The target was a PadR family transcriptional regulator from Alphaproteobacteria: MARRSNISRQTRTALAALCERPRDWHYGYDLMERTGIASGTLYPMLIRLCDQGNLEARWVPSPHEGRPPRHAYRLTASGLALARDNAPGDAPTPQHSKGFAV

The starting binder was a nanobody (VHH): QVQLVESGGGLVQPGGSLRLSCAASGFNLDDSQMNWVRQPPGKGLEWVSGIIVPVNITTYADSVEGRFTIIRDNDKKMVYLQMTSLKTEDTAVYYCARYPAMDPDGDDYHEGQGTQVTVSS

A model of the two together, with the target as the first chain:
Amino acid sequence: MARRSNISRQTRTALAALCERPRDWHYGYDLMERTGIASGTLYPMLIRLCDQGNLEARWVPSPHEGRPPRHAYRLTASGLALARDNAPGDAPTPQHSKGFAV
Amino acid sequence: QVQLVESGGGLVQPGGSLRLSCAASGFNLDDSQMNWVRQPPGKGLEWVSGIIVPVNITTYADSVEGRFTIIRDNDKKMVYLQMTSLKTEDTAVYYCARYPAMDPDGDDYHEGQGTQVTVSS
């Protein structure tokens, strides 16, 4: 089965940032600023989360006149659950005692 | 320094085709949203198409969907707009435009100098 720790640290950070305002639409830029994750890493990560059904995306009109719309992201219900299960520093300790009990 | 240089515009008859090119330099294309916008005679800017370059996600204005295709070529640092089934309403100056990943207020938004497309009998 899928391992609990398959979620990278950067992915957990991005999920936490999205989860701070789970009803809001977040631009990729805003997430980069809040997480410190570079766009070359962040955009593929966001799209992978969309492919998994954990994130949804849309094109949002720019507030600046005459400028193109921007791509924005929001957690789905499953993405919110994933974010809460993988919160930074709040992850359950792995079953190390089982490995050490031998 | 960010530079966007459009080319490929010209005079074409209705129903014709053109391919616009945007040569991009001075930034990493892989961290950009690239766009085409246009300005018809006597009107304001109108967004045409956009692409999230690192993941190749494209979108189009309703007025051009099915007729125009935005294309990236990261190796050549080029973005193209393939236009087909052109209409007189498509007459405009077409600009290539970039949103950088690191611009929270849109202050680092850049447009090129534009290329004229004229669709006329």

The site comprised a helical patch (target Tyr29, Met32, Ser39, Tyr43, Pro44 and Ile47), strand residues Trp59, Arg70 and His71, and a loop carrying Gly66, Arg67, Pro68 and Pro69. Numbering is sequential along each chain and follows no antibody scheme. All structures and outcomes came from computational prediction, and none was measured in an experiment.

## Mutant 1: Gly50

The first swap put arginine in place of Gly50, which grazed target Trp59. The mutant was expected to be a weaker binder than the starting baseline. It could not be placed reliably on the target, perhaps because a long, charged side chain had no room here.

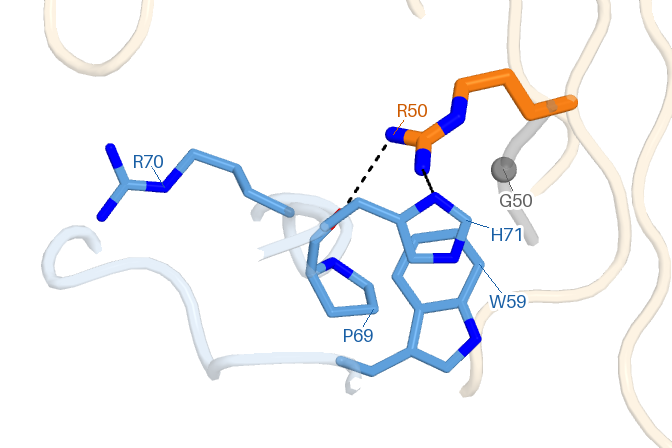
Arginine in place of Gly50 near target Trp59 and Pro69, with the old residue gray, the new one orange and target residues blue. Here and below, any dashes link polar atoms that lie close in one sampled model; the text follows the consensus of the predictions, so the two can differ.

## Mutant 2: Met102

In CDR3, leucine went in place of Met102, which lightly touched target Tyr29 and Met32. Predicted binding was about the same, and methionine stayed. Leucine packed against target Met32, apparently too modest a gain to matter.

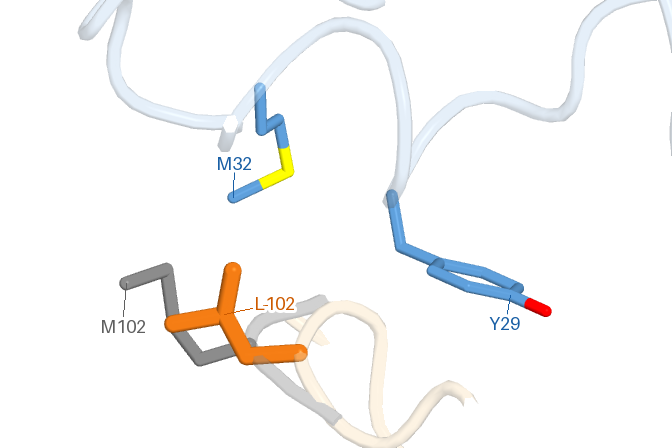
Leucine in place of Met102, beside target Tyr29 and Met32.

## Mutant 3: Asp31

Serine was tried in place of Asp31, a CDR1 residue just within reach of target Ser39. The mutant was expected to bind much like the baseline and was set aside. Serine was equally peripheral, and new packing elsewhere (binder Ala101 on target Tyr43, binder Met102 on target Met32) brought no evident benefit.

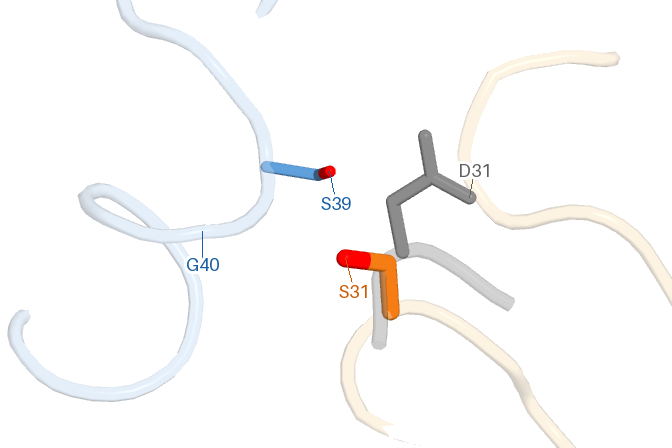
Serine in place of Asp31, near target Ser39 and Gly40.

## Mutant 4: Ile52

This mutant carried histidine in place of Ile52, which lay in CDR2 against target Tyr43, Trp59 and His71. A weaker binder was expected, so isoleucine remained. No dependable complex emerged, suggesting that this aromatic cluster suited an aliphatic side chain better than a polar ring.

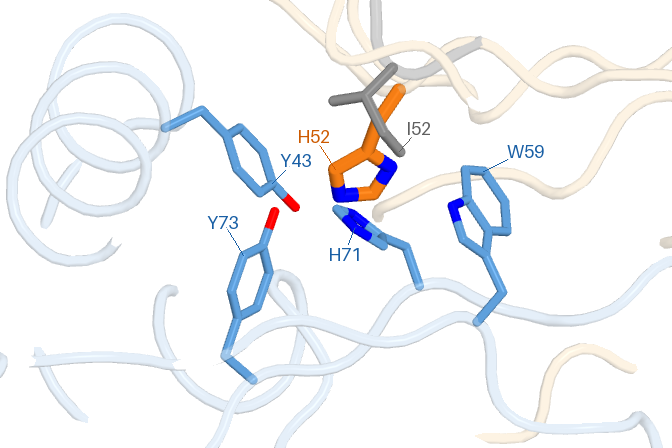
Histidine in place of Ile52, among target Tyr43, Trp59 and His71.

## Mutant 5: Pro104

Tryptophan went in place of Pro104, a CDR3 residue resting on target Tyr29. Expected binding hardly moved, and the baseline stood. Tryptophan packed against target Tyr27 and Tyr29, and its backbone hydrogen-bonded to target Arg70. Losing proline's rigidity may have offset these additions.

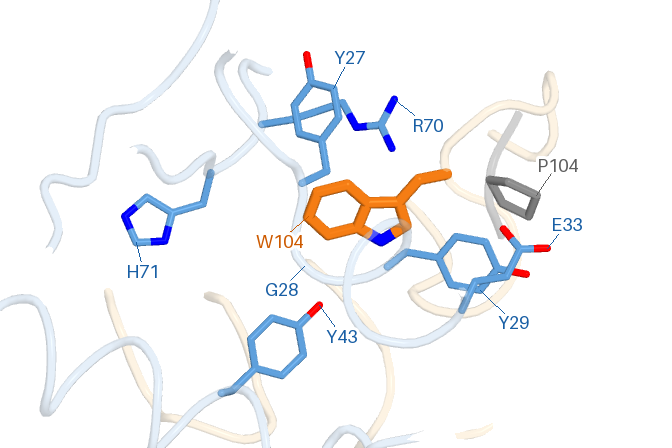
Tryptophan in place of Pro104, with target Tyr27, Tyr29 and Arg70.

## Mutant 6: Gln33

The next swap was tyrosine in place of Gln33, which reached from CDR1 to pack against target Trp59 and hydrogen-bond to the backbone of target Pro69. This mutant was expected to be a stronger binder and became the baseline.

Tyrosine kept both interactions and added target Pro68, plausibly because aromatic rings pack well against proline. Binder Trp47 gained target Gly66 and Arg67, and binder Ile57 gained target Trp59. In exchange, target Pro68 lost its packing with binder Val37 and its hydrogen bond with binder Tyr99, and binder Tyr109 left target Arg67.

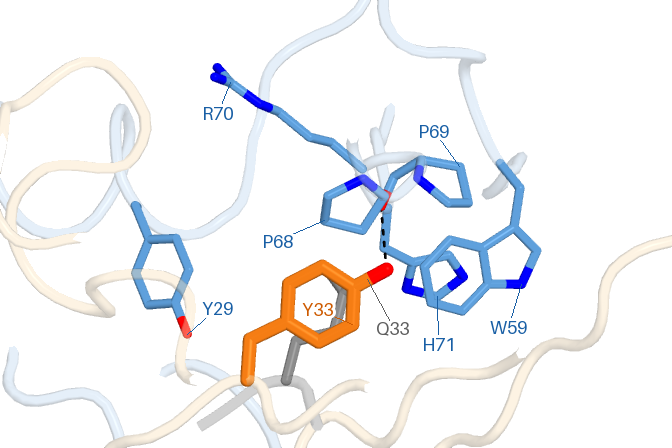
Tyrosine in place of Gln33, with target Trp59, Pro68 and Pro69.

## Mutant 7: Tyr33

Aspartate was put in place of Tyr33, which bridged target Trp59, Pro68 and the Pro69 backbone. The result was expected to be a far weaker binder and was dropped. Its placement was uncertain. A short carboxylate probably could not span the gap and would be costly to bury.

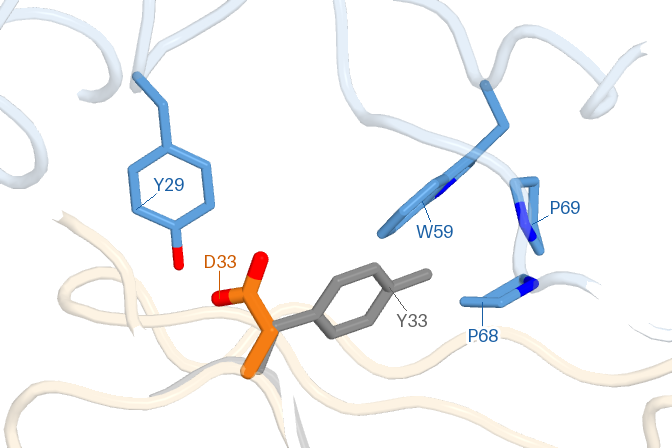
Aspartate in place of Tyr33, laid onto the earlier design's pose near target Trp59, Pro68 and Pro69.

## Mutant 8: Val55

In CDR2, aspartate went in place of Val55, which nestled against target Tyr43, Pro44 and Ile47. The expectation was a weaker binder, and valine stayed. The prediction settled on no clear binding mode, likely because this nonpolar helical surface offered a charge nothing to replace lost water.

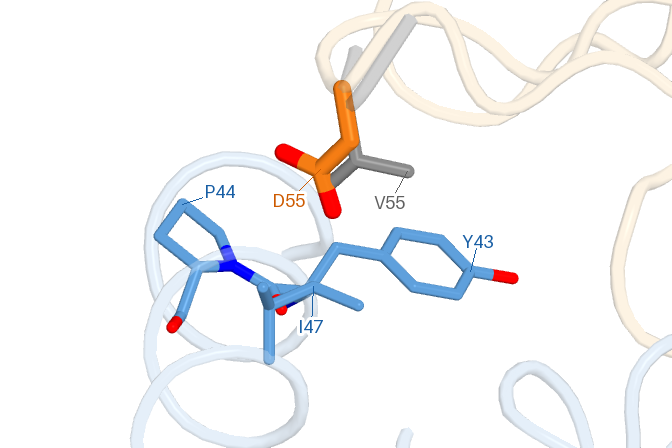
Aspartate in place of Val55, overlaid on the earlier design's pose beside target Tyr43, Pro44 and Ile47.

## Mutant 9: Ile57

Leucine was tried in place of Ile57, a CDR2 residue touching target Ile47, Trp59 and His71. Expected to be a stronger binder, it became the baseline, with Tyr33 retained. Leucine held target Trp59 and His71 but gave up Ile47, while binder Ile52 lost target His71. The contacts did not explain the gain, though leucine's different branching may have fitted more comfortably.

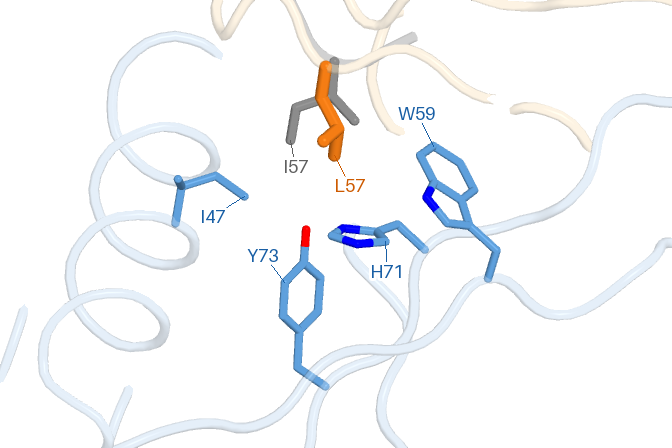
Leucine in place of Ile57, with target Ile47, Trp59 and His71.

## Mutant 10: Tyr33

Methionine went in place of Tyr33, whose ring met target Trp59 and Pro68 and whose hydroxyl bonded to the target Pro69 backbone. The mutant was expected to be a weaker binder and was not kept. Methionine preserved the packing but not the hydrogen bond, and binder Asp31 lost its bond to target Ser39. Flexible nonpolar bulk seemed only a partial substitute for tyrosine.

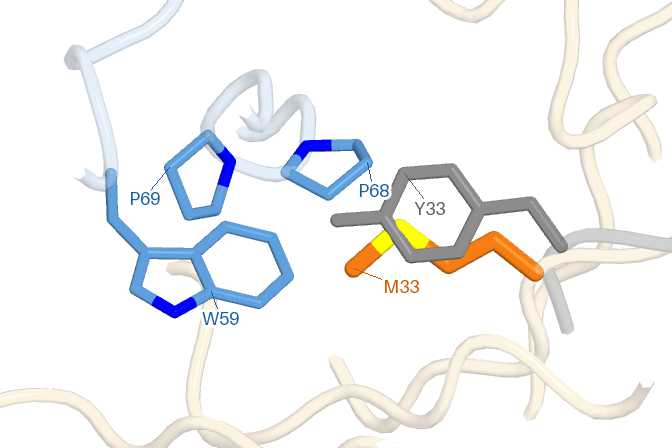
Methionine in place of Tyr33, beside target Trp59, Pro68 and Pro69.

## Mutant 11: Thr58

This swap put valine in place of Thr58, which only brushed target Trp59. Binding was predicted to be essentially unchanged, so threonine stayed. The similarly shaped valine was just as marginal a contact, suggesting that the hydroxyl mattered little.

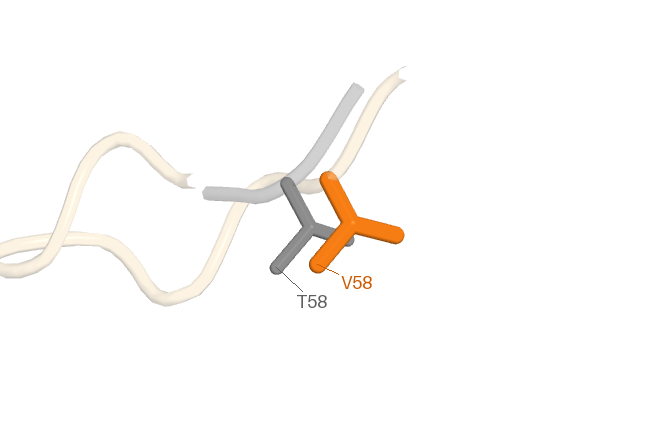
Valine in place of Thr58, with no target residue close enough to draw.

## Mutant 12: Asp105

Lysine in place of Asp105 reversed a CDR3 charge. The aspartate formed salt bridges with target Arg67 and Arg70, packed against the latter and hydrogen-bonded to the former through its backbone. The mutant was expected to be neither a stronger nor a weaker binder, and the baseline held.

Lysine merely skimmed target Tyr29. Target Arg67 lost binder Trp47 but gained a hydrogen bond with binder Tyr99 and packing with binder Tyr109, while binder Tyr33 packed against target Pro69. These shifts may have compensated, or the salt bridges may have contributed little.

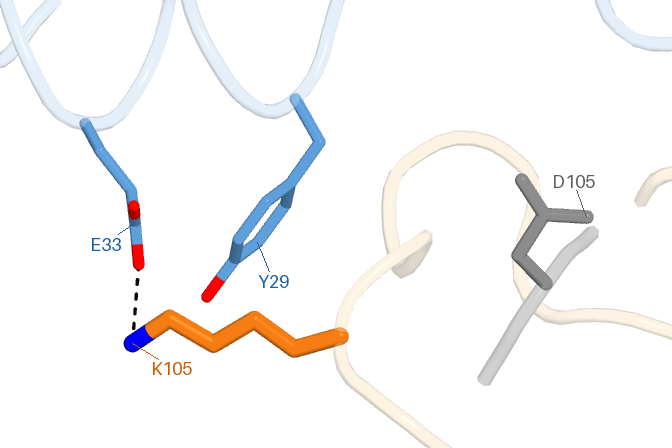
Lysine in place of Asp105 near target Tyr29 and Glu33, with the old binder laid onto the new pose.

## Mutant 13: Tyr33

Arginine was placed where Tyr33 had engaged target Trp59, Pro68 and Pro69. A much weaker binder was expected, and tyrosine remained. Arginine retained target Pro68 and the bond to the Pro69 backbone but lost Trp59. Binder Leu57 also left target His71, while binder Tyr99 gained target Arg67. The hydrogen bond was apparently insufficient without uncharged packing against the target's tryptophan.

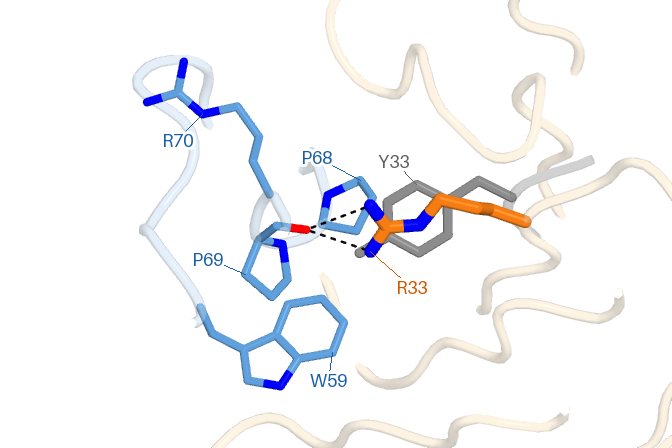
Arginine in place of Tyr33, with target Trp59, Pro68, Pro69 and Arg70.

## Mutant 14: Tyr33

Valine went in place of Tyr33, the link between target Trp59 and the Pro68–Pro69 loop segment. It was expected to be a far weaker binder and was discarded. No trustworthy pose resulted. Valine could offer no side-chain hydrogen bond and was probably too short to fill the ring's space.

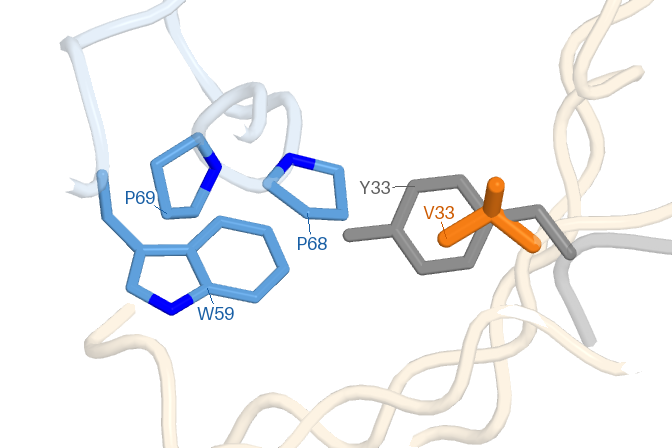
Valine in place of Tyr33, near target Trp59, Pro68 and Pro69.

## Mutant 15: Leu57

This mutant had proline in place of Leu57, which leaned on target Trp59 and His71. The prediction was a far weaker binder, so leucine stayed. The complex could not be modelled with confidence. Proline has less reach and no backbone NH, and may have distorted CDR2.

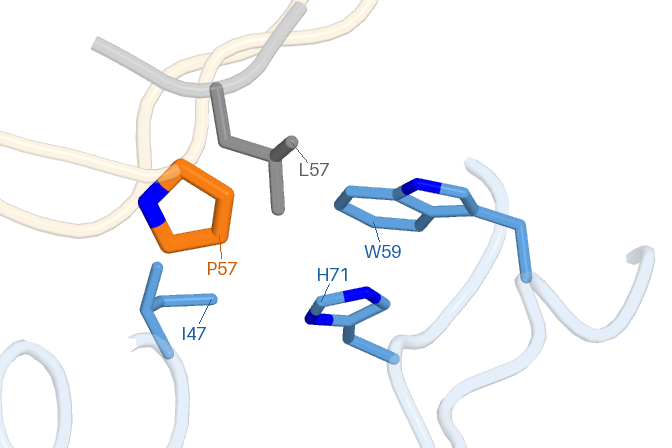
Proline in place of Leu57, near target Ile47, Trp59 and His71.

## Mutant 16: Val55

Glutamate was tried in place of Val55, which covered target Tyr43, Pro44 and Ile47. The mutant was expected to be a much weaker binder and was rejected. Glutamate kept target Pro44 and Ile47 but lost Tyr43, while binder Tyr99, Pro104 and Gly106 gained contacts with target Arg67. As with aspartate, the likely cost was a charge against a nonpolar patch.

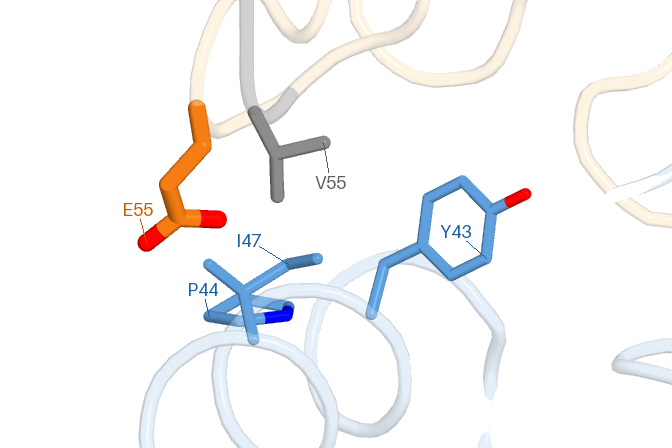
Glutamate in place of Val55, beside target Tyr43, Pro44 and Ile47.

## Mutant 17: Asn35

Tyrosine went in place of Asn35, which sat against target Pro68. Comparable binding was expected, and asparagine was retained. Tyrosine touched the same proline, so its extra bulk seemed to add little. Binder Ile52 regained target His71, while binder Met102 and Asp105 lost packing with target Met32 and Arg70, respectively.

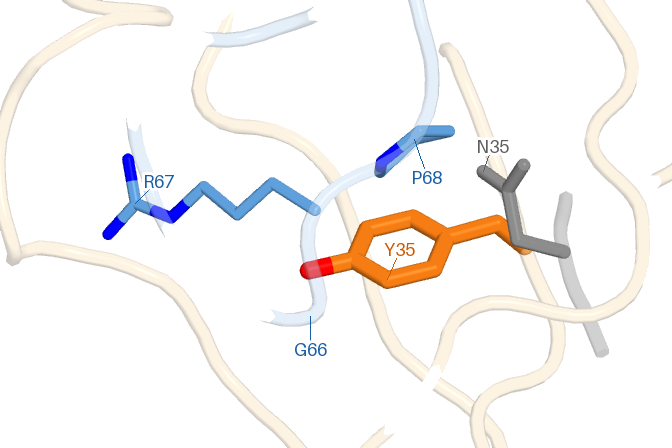
Tyrosine in place of Asn35, with target Gly66, Arg67 and Pro68.

## Mutant 18: Tyr99

At the base of CDR3, isoleucine was put in place of Tyr99, another neighbour of target Pro68. This was expected to be a weaker binder, leaving the baseline unchanged. Isoleucine still touched that proline, and target Arg67 exchanged binder Trp47 for binder Pro104 and Tyr109. The contacts gave no clear reason, though a flat ring may cover proline better.

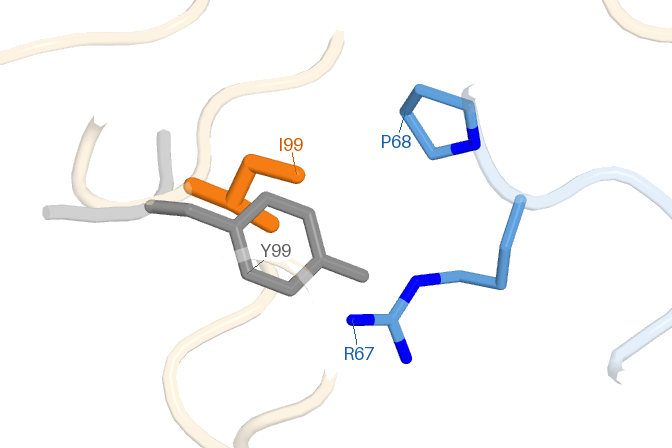
Isoleucine in place of Tyr99, beside target Arg67 and Pro68.

## Mutant 19: Gly106

Serine went in place of Gly106, a CDR3 residue in faint contact with target Arg67. The mutant was expected to be a far stronger binder and became the baseline.

The backbones of binder Ser106 and Pro104 now hydrogen-bonded to target Arg67, and binder Asp107 formed a salt bridge with it. Binder Ile52 regained target His71, whereas binder Asp31 lost a hydrogen bond to target Ser39 and binder Asp105 stopped packing against target Arg70. Because serine bonded through its backbone, it probably helped by restricting a flexible loop to a shape that cradled Arg67.

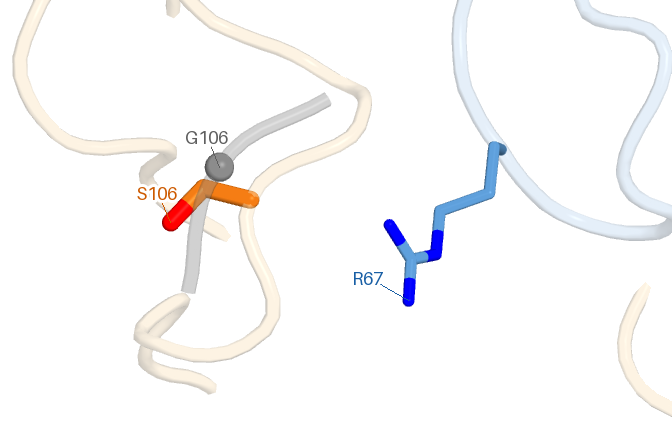
Serine in place of Gly106, beside target Arg67.

## The resulting design

The best design overall carried Tyr33, Leu57 and Ser106. Its interface was confidently predicted, and it was expected to be a far stronger binder than the start.

Its sequence was: QVQLVESGGGLVQPGGSLRLSCAASGFNLDDSYMNWVRQPPGKGLEWVSGIIVPVNLTTYADSVEGRFTIIRDNDKKMVYLQMTSLKTEDTAVYYCARYPAMDPDSDDYHEGQGTQVTVSS

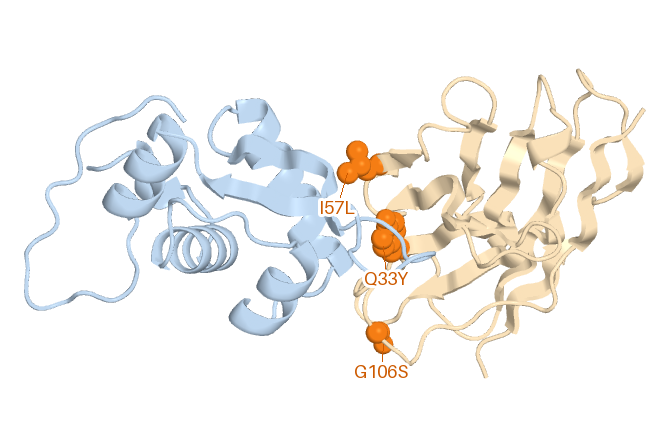
The final complex, with the target pale blue, the binder pale orange and side chains that differ from the start as orange spheres.

The predictions favored tyrosine at binder position 33, where it combined packing against target Trp59 and Pro68 with a hydrogen bond to the Pro69 backbone. They also favored aliphatic side chains in CDR2 (Ile52, Val55 and Leu57) over the surface formed by target Tyr43, Pro44, Ile47, Trp59 and His71. In CDR3, they preferred tyrosine at 99 against target Pro68, and serine at 106 in a loop presenting its backbone to target Arg67.

The swaps tried at binder positions 31, 35, 58, 102, 104 and 105 made little predicted difference, even when they added contacts. The changes to avoid were charged, short or nonaromatic residues at 33, arginine at 50, histidine at 52, acids at 55, proline at 57 and isoleucine at 99.